A tryptophan at the start of a helix is the landmark of this site on a glycosyl transferase family 1 domain-containing protein from Burkholderiales. Around it lie hydrophobic and acidic side chains, and the binder facing them is a 69-residue, three-helix minibinder. Every structure and binding effect described here is a computational prediction, not a measurement.

Target: MRLVYPAAGYPHKNHKLLADINPKLDSAWPIDSLKLTVPVENNPAPDVSWIACVGFLSATEMIRAYGEVDALLFLSTDESYGFPLVEAMFMGLPIVCPDLPYAHALCADGAIYFDPCSIVSLRAAIETLHIRLSAGWWPDWSVQMREIPKDWDVVADAMIAVACKNLKH

Starting binder: MFFYFLYFKFGVENFSDEFQDYTKEGLKLAKKVKKDPDSEENKEDLYEFFEDFIEEVFKYAKKNGIYLY

This is the structural model for those sequences.
Amino acid sequence: MRLVYPAAGYPHKNHKLLADINPKLDSAWPIDSLKLTVPVENNPAPDVSWIACVGFLSATEMIRAYGEVDALLFLSTDESYGFPLVEAMFMGLPIVCPDLPYAHALCADGAIYFDPCSIVSLRAAIETLHIRLSAGWWPDWSVQMREIPKDWDVVADAMIAVACKNLKH
Amino acid sequence: MFFYFLYFKFGVENFSDEFQDYTKEGLKLAKKVKKDPDSEENKEDLYEFFEDFIEEVFKYAKKNGIYLY
């Protein structure tokens, strides 16, 4: 599987969890590549052959990256809004993310959840994803995405409503 | 591309004071699209606005310690 984790190298983004991967003792992970949006010098697990640091991606570059992967990986222990979860749901991607209130608020029962403090829990979630994708399962994000406009007329009406509510006289 | 509306809503609602000029520009372009939803020029202008707006939302969020990525 090809995965991406879009986050800068802040401590709460929890890249350090990946340092608990032991490539000598662990059986092969079902991951062909995991892209991290941090500089190469910030690689949390340089001995893991399938982890690649691709540096910072702009918002438009990030949308392209979602089209090139099989799932979103998200490790963050604290999020204000979780835009990568929303972006991945719109792109129809499977999501592996922390078993925390912020992630449940966005993904509900559609994501595969893990304990953000446990590499064993993360591995189990990745194995679950691999089994489901191999069986032909795909997520249905239609409930989570119900507020997204469906055509140009609807997007224009929604923008007008939001702008008028927030503009000062 | 319609999911870009979520970034517009987020930036306009959460950065209202700082984003007044962006909000006015978005409103102007949305009114043009509403008046002629089949205009390719109006659609393209709104799409370009969304790309610029998204970049500004992330820049402003990062500057203020809000980690959207």

That tryptophan is target Trp152, and all three binder helices reach it. Helix 1 also meets target Phe83 and Glu87, as does the binder's tail. Each variant is made from the working design, the best so far. Replaced residues are always the binder's, and the partners they touch are the target's.

The first variant takes Ala30 to Tyr and Lys34 to Met in helix 2. Ala30 rests on target Met159, while Lys34 forms salt bridges with Asp153 and Asp157. Placed in the working design, the pair shifts predicted binding very unfavorably, and no reliable pose emerges. Crowding by tyrosine and lost charge pairing are both plausible causes.

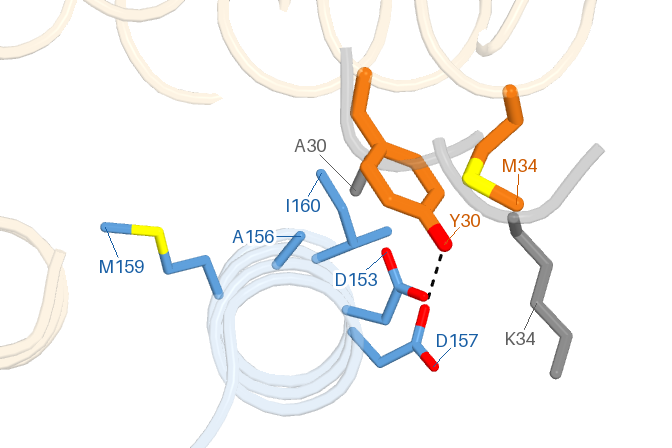
Ala30 to Tyr and Lys34 to Met near target Asp153, Asp157 and Met159, with old side chains gray, new ones orange and target residues blue. Here and below, any dashes link polar atoms that lie close in one sampled model; the text counts only contacts that most of the models share.

Next come Leu27 to Asn and Lys34 to Ser. Leu27 lies against target Ile160 and Ala163, two turns from the Lys34 salt bridges. Next to the working design, this variant is predicted to bind far worse. It cannot be placed with confidence, perhaps because short polar side chains supply neither hydrophobic cover nor positive charge.

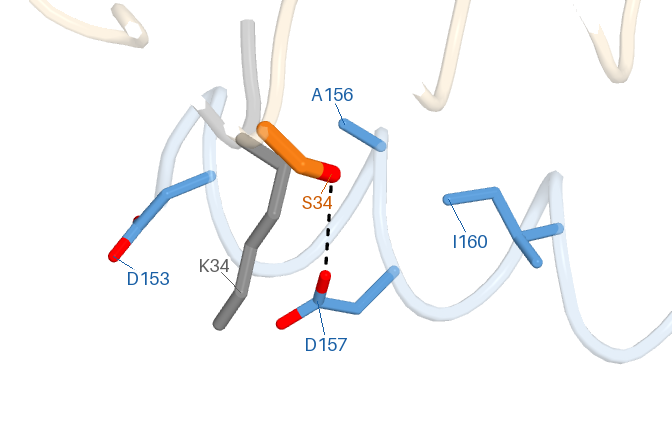
Lys34 to Ser beside target Asp153 and Asp157.

Phe10 to Tyr in helix 1 is paired with Phe50 to Leu in helix 3. Phe10 touches target Tyr81 and Phe83, and Phe50 touches Met159. Benchmarked against the working design, the variant ranks higher for predicted binding, so both replacements carry forward. Binder Tyr10 keeps its aromatic neighbors and adds a hydrogen bond to target Ser80, while Leu50 reaches Trp152 as well as Met159. The added hydroxyl, a better-fitting leucine or both could be responsible.

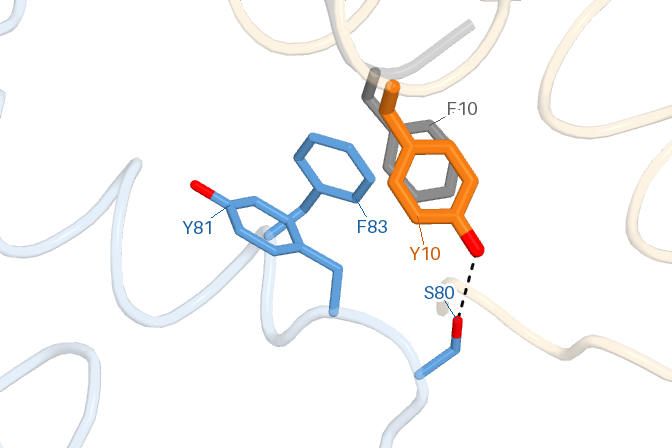
Phe10 to Tyr with target Ser80, Tyr81 and Phe83.

Within helix 1, take Phe5 to Tyr and Phe8 to Arg. Phe5 sits among target Pro149, Ala158, Met159 and Val162, and Phe8 also leans on Met159. Once these replacements are made, the binder is expected to grip far more loosely than the working design does. Its position becomes uncertain, and a hydroxyl and a charge are probably costly additions to such a nonpolar patch.

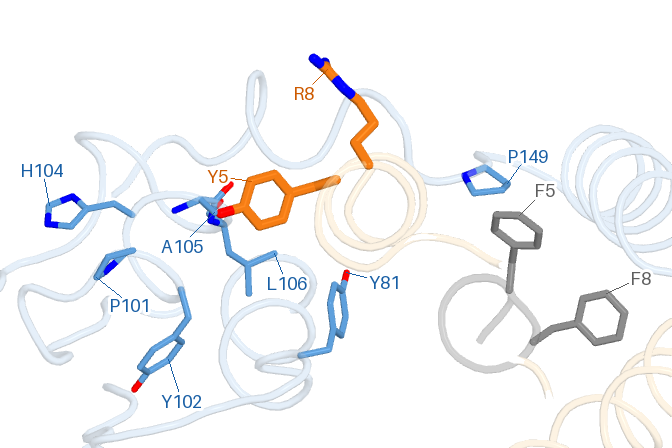
Phe5 to Tyr and Phe8 to Arg, overlaid on the earlier pose, with target Tyr81, Tyr102 and Pro149.

Another variant combines Tyr7 to Thr with Ala30 to Tyr. Tyr7, in helix 1, contacts target Phe83 and hydrogen bonds to Glu87, while Ala30 now lies by Ala156 and Ile160. The computed binding call is a large loss, with no dependable structure to inspect. Threonine may be too short for its job, and tyrosine too large for the alanine's space.

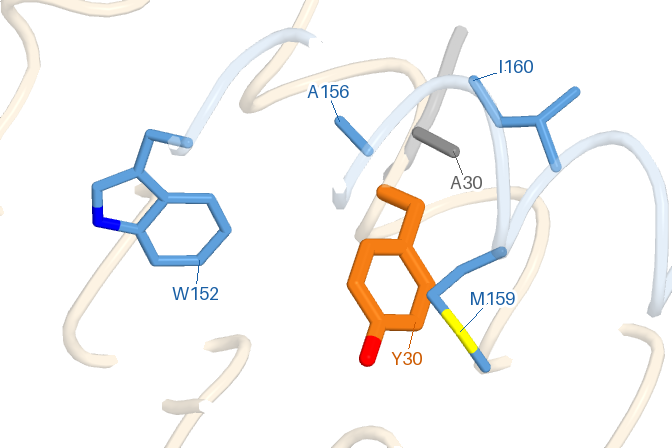
Ala30 to Tyr among target Trp152, Ala156, Met159 and Ile160.

Now consider Tyr47 to Asp in helix 3 and Tyr69 to Arg at the tail's end. Tyr47 touches target Trp152, while Tyr69 touches Pro6 and Pro84 and hydrogen bonds to Glu87. Put simply, the pair makes the modelled binder stick more tightly, and both join the working design. Asp47 still meets Trp152. Arg69 gives up the Glu87 bond and lies along Pro6, Met62 and Pro84. Binder Ala30, Val33 and Ile54 also gain contacts, so the benefit may come from better overall seating.

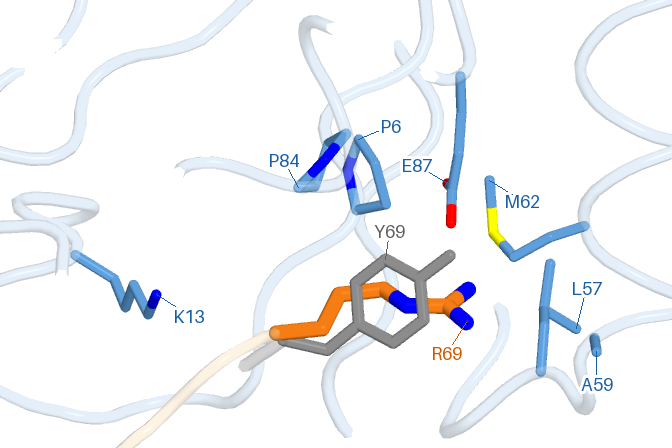
Tyr69 to Arg near target Pro6, Met62, Pro84 and Glu87.

Thr23 to Ile comes with Arg69 to Tyr. Thr23, in helix 2, contacts target Ala163 and Leu167, and Arg69 has the partners just described. In the working design, these replacements shift predicted binding unfavorably. Ile23 keeps the same neighbors and Tyr69 recovers the Glu87 hydrogen bond, but binder Ser16 loses its bond to the Asn166 backbone and Ala30 leaves Met159. Helix 2 may be sitting less well.

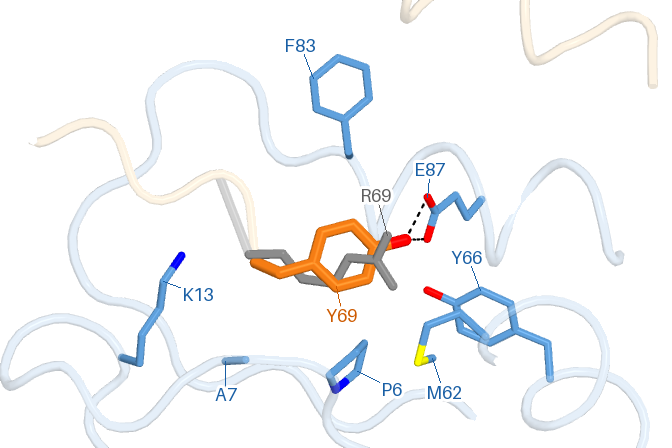
Arg69 to Tyr with target Pro6, Met62 and Glu87.

The next pair is Thr23 to Leu, facing target Ala163 and Leu167, and Lys43 to Val, where the helix 3 lysine lies against Trp152. Compared with the working design, the variant is predicted to bind much worse. No trustworthy pose is available to explain this, though valine may lack the reach that lets lysine cover the tryptophan ring.

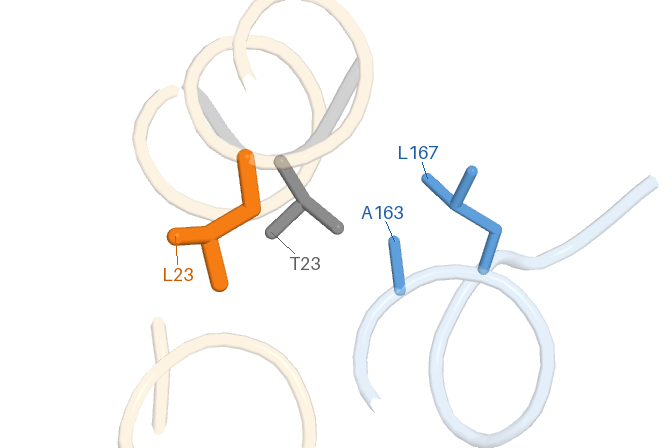
Thr23 to Leu, overlaid on the earlier pose, beside target Ala163 and Leu167.

Back in helix 1, try Tyr4 to Thr and Leu6 to Ala. Tyr4 rests on target Ala59 and hydrogen bonds to its backbone, while Leu6 contacts Val86 and Ile148. Against the working design, this variant ranks far lower for computed binding. Thr4 makes no lasting contact, and Ala6 only grazes Phe83. Both side chains appear too short to reach the old partners.

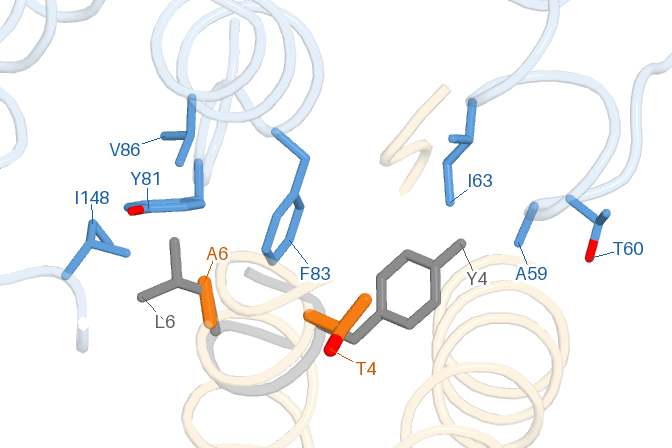
Tyr4 to Thr and Leu6 to Ala with target Ala59, Phe83, Val86 and Ile148.

Phe3 to Ser and Phe58 to Gln alter helices 1 and 3. Phe3 lies against target Ile63, Glu87 and Phe90, whereas Phe58 just brushes Phe56. With both made, the predicted grip is much looser than the working design's. The binder changes position, Ser3 only skims Phe90 and Met145, and Gln58 finds no steady partner. Phe3 had more contact to lose, making it the likelier cause, though the pair does not isolate it.

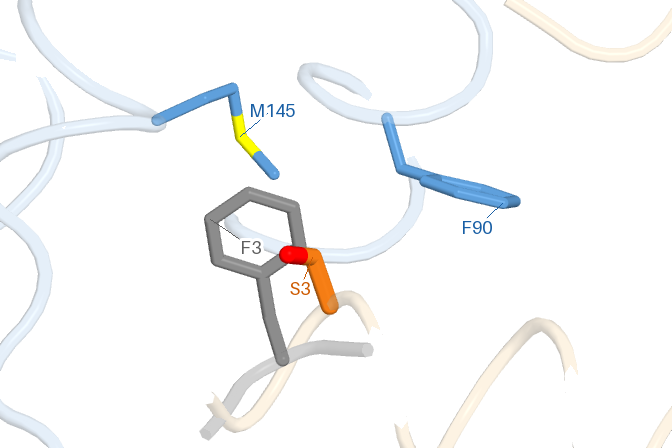
Phe3 to Ser near target Phe90 and Met145, with the earlier binder overlaid on the variant's pose.

Leu46 to Glu accompanies Leu68 to Val. Leu46, in helix 3, covers target Trp152 and Met159, and Leu68 in the tail touches Phe83. The binding call is a large predicted loss, and the complex has no well-defined arrangement. Burying a carboxylate against tryptophan and methionine is probably expensive, although the shorter valine may contribute.

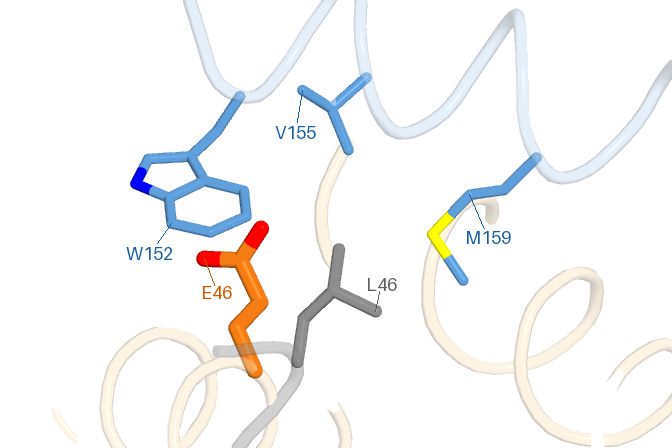
Leu46 to Glu, overlaid on the earlier pose, with target Trp152, Val155 and Met159.

Then come Thr23 to Val and Arg69 to Tyr. The threonine touches target Ala163 and Leu167, and the arginine Pro6, Met62 and Pro84. In short, this binder is predicted to stick less tightly. All those contacts survive and Tyr69 bonds to Glu87, but binder Glu51 loses its hydrogen bond to Thr60 and Ala30 again leaves Met159. This suggests arginine suits the tail better than tyrosine, with the caveat that both returns to tyrosine also remove the Thr23 hydroxyl.

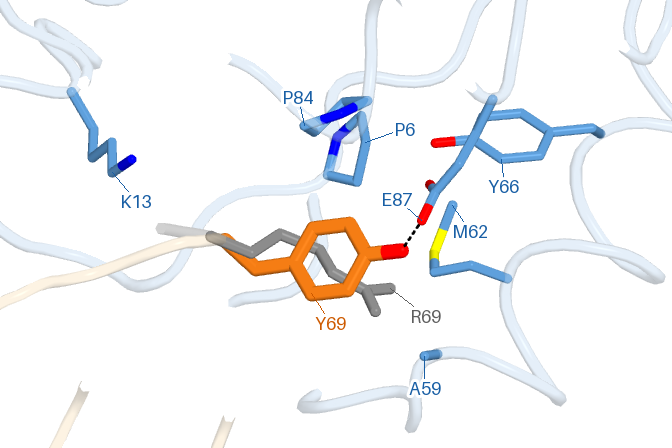
Arg69 to Tyr among target Pro6, Met62, Pro84 and Glu87.

Tyr7 to His is combined with Arg69 to Val. Tyr7 spans target Phe83 and Glu87, while Arg69 lies along Pro6, Met62 and Pro84. Introduced into the working design, the pair moves computed binding sharply in the unfavorable direction. His7 keeps both partners and the Glu87 hydrogen bond, but Val69 makes only glancing contacts, and binder Tyr10 loses its bond to Ser80. Preserving the Glu87 bond is apparently not enough.

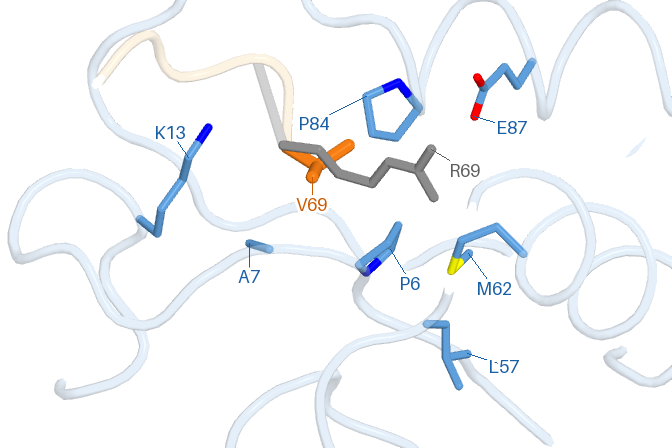
Arg69 to Val near target Pro6, Lys13, Met62 and Pro84.

Phe5 to His and Tyr7 to Leu change two helix 1 rings. Phe5 contacts target Pro149, Ala158, Met159 and Val162, and Tyr7 contacts Phe83 and Glu87. Beside the working design, the variant is expected to bind far worse. His5 retains only Ala158, and Leu7 merely brushes Ile63 and Phe90. Histidine is probably too polar for its patch, while leucine offers no hydrogen bond to Glu87.

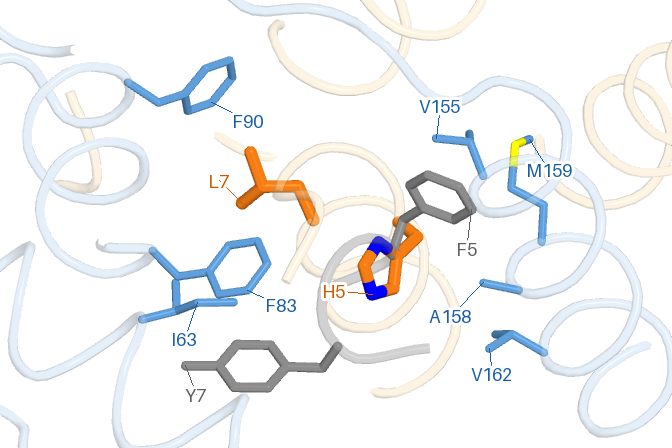
Phe5 to His and Tyr7 to Leu with target Phe83, Phe90, Ala158 and Met159.

Next are Leu6 to Phe and Ala30 to Pro. Leu6 meets target Val86 and Ile148, and Ala30 nestles against Ala156, Met159 and Ile160. Benchmarked against the working design, the variant ranks much lower for predicted binding. Phe6 ends up on Val155 and Met159, and Pro30 leaves the alanine's partners altogether. Proline may distort helix 2, and the ring may not fit where leucine does.

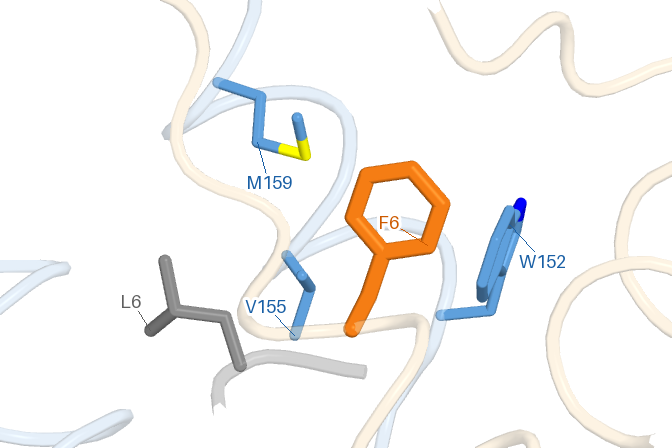
Leu6 to Phe near target Trp152, Val155 and Met159, with the earlier binder overlaid on the variant's pose.

Tyr7 to Val is tried with Leu50 to Phe. Tyr7 engages target Phe83 and Glu87, and Leu50 engages Trp152 and Met159. Once both are made, the modelled binder holds on far more loosely than the working design. Val7 keeps Phe83 but loses Glu87, while Phe50 trades Trp152 for Val155. Either lost partner could matter.

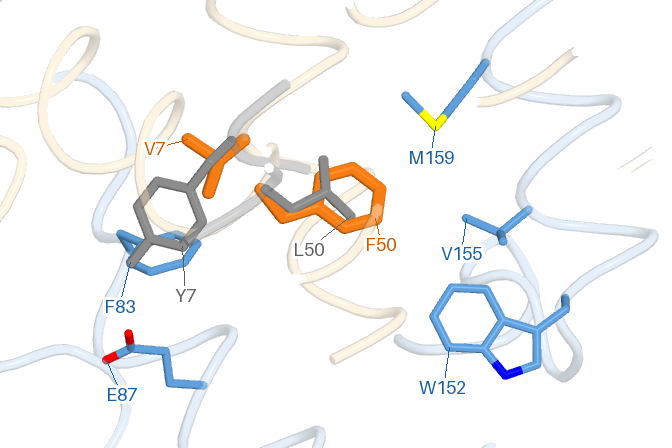
Tyr7 to Val and Leu50 to Phe with target Phe83, Glu87, Trp152 and Met159.

Now take Phe3 to Tyr and Leu27 to Met. Phe3 contacts target Ile63, Glu87 and Phe90, and Leu27 contacts Ile160 and Ala163. The computed binding call is a gain, and both replacements are kept. Tyr3 stays on Glu87 and Phe90 but leaves Ile63, with no new hydrogen bond to explain the result. Met27 keeps its partners and adds Leu167, and binder Leu6 picks up Phe83. Broader hydrophobic contact is a reasonable explanation.

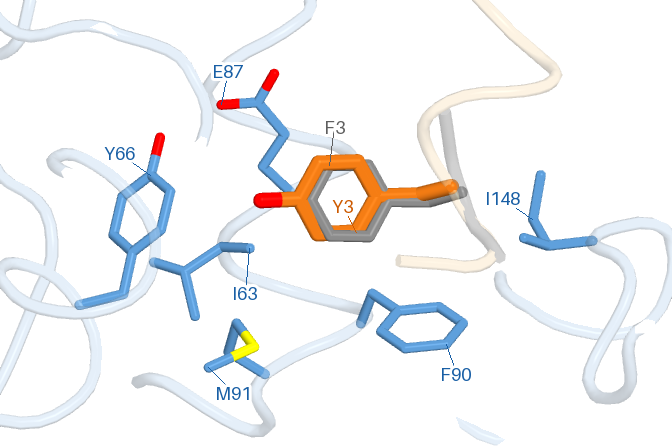
Phe3 to Tyr beside target Ile63, Glu87 and Phe90.

Phe2 to Ile is paired with Gln20 to Trp. Phe2, in helix 1, sits among target Phe90, Lys150, Asp151, Trp152 and Val155. Gln20, in helix 2, hydrogen bonds to the backbones of Asn166 and Lys168. Put simply, the binder is predicted to stick far less tightly. It shifts on the target, and neither new side chain holds a steady contact, suggesting that one or both original residues act as anchors.

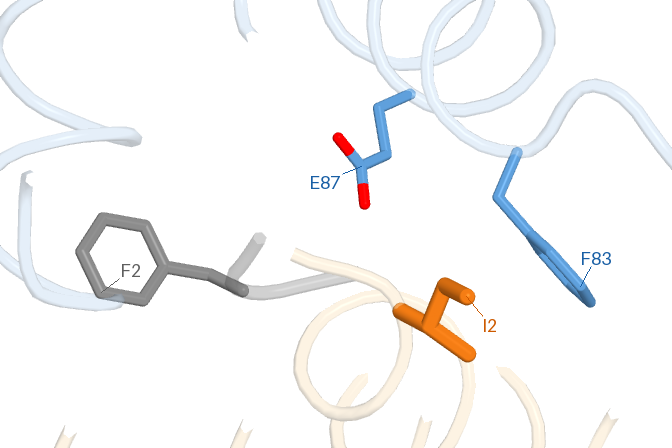
Phe2 to Ile with target Phe83 and Glu87, the earlier binder overlaid on the variant's pose.

The best design overall carries Phe3 to Tyr, Phe10 to Tyr, Leu27 to Met, Tyr47 to Asp, Phe50 to Leu and Tyr69 to Arg. Its predicted binding is far better than the starting binder's, and its interface is modelled with confidence.

Final binder: MFYYFLYFKYGVENFSDEFQDYTKEGMKLAKKVKKDPDSEENKEDLDEFLEDFIEEVFKYAKKNGIYLR

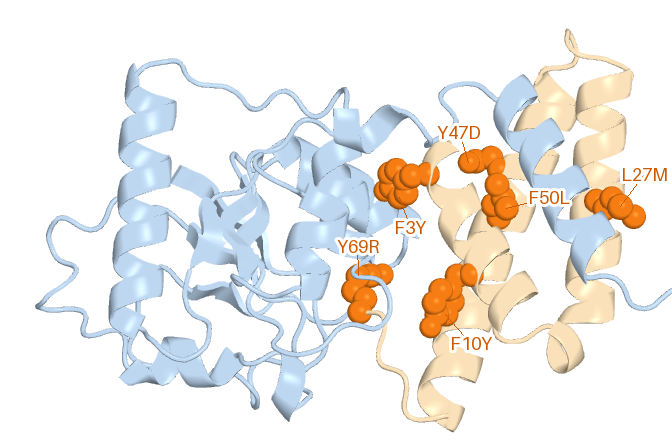
The final complex, with the target pale blue, the binder pale orange and side chains that differ from the start as orange spheres.

For this target, the predictions favor a largely aromatic helix 1. That means Phe2 beside target Trp152, Phe5 and Phe8 on Met159, and Leu6 against Val86 and Ile148. Tyrosine suits binder positions 7 and 10, where a ring can touch target Phe83 while the hydroxyl reaches Glu87 or Ser80, and it also fits at position 3.

Elsewhere on the binder, they favor methionine at 27, a small alanine at 30, and leucines at 46 and 50 over target Trp152 and Met159. Around that core, the preferred design keeps Gln20 for backbone hydrogen bonds, threonine at 23, Lys34 facing the target's aspartates, and a long Arg69, which in the final model hydrogen bonds to the target's Leu57 backbone.

They disfavor shrinking the helix 1 anchors, putting charge on target Met159, and placing tyrosine or proline at binder position 30. Because the replacements all come in pairs, each single-position preference remains an inference.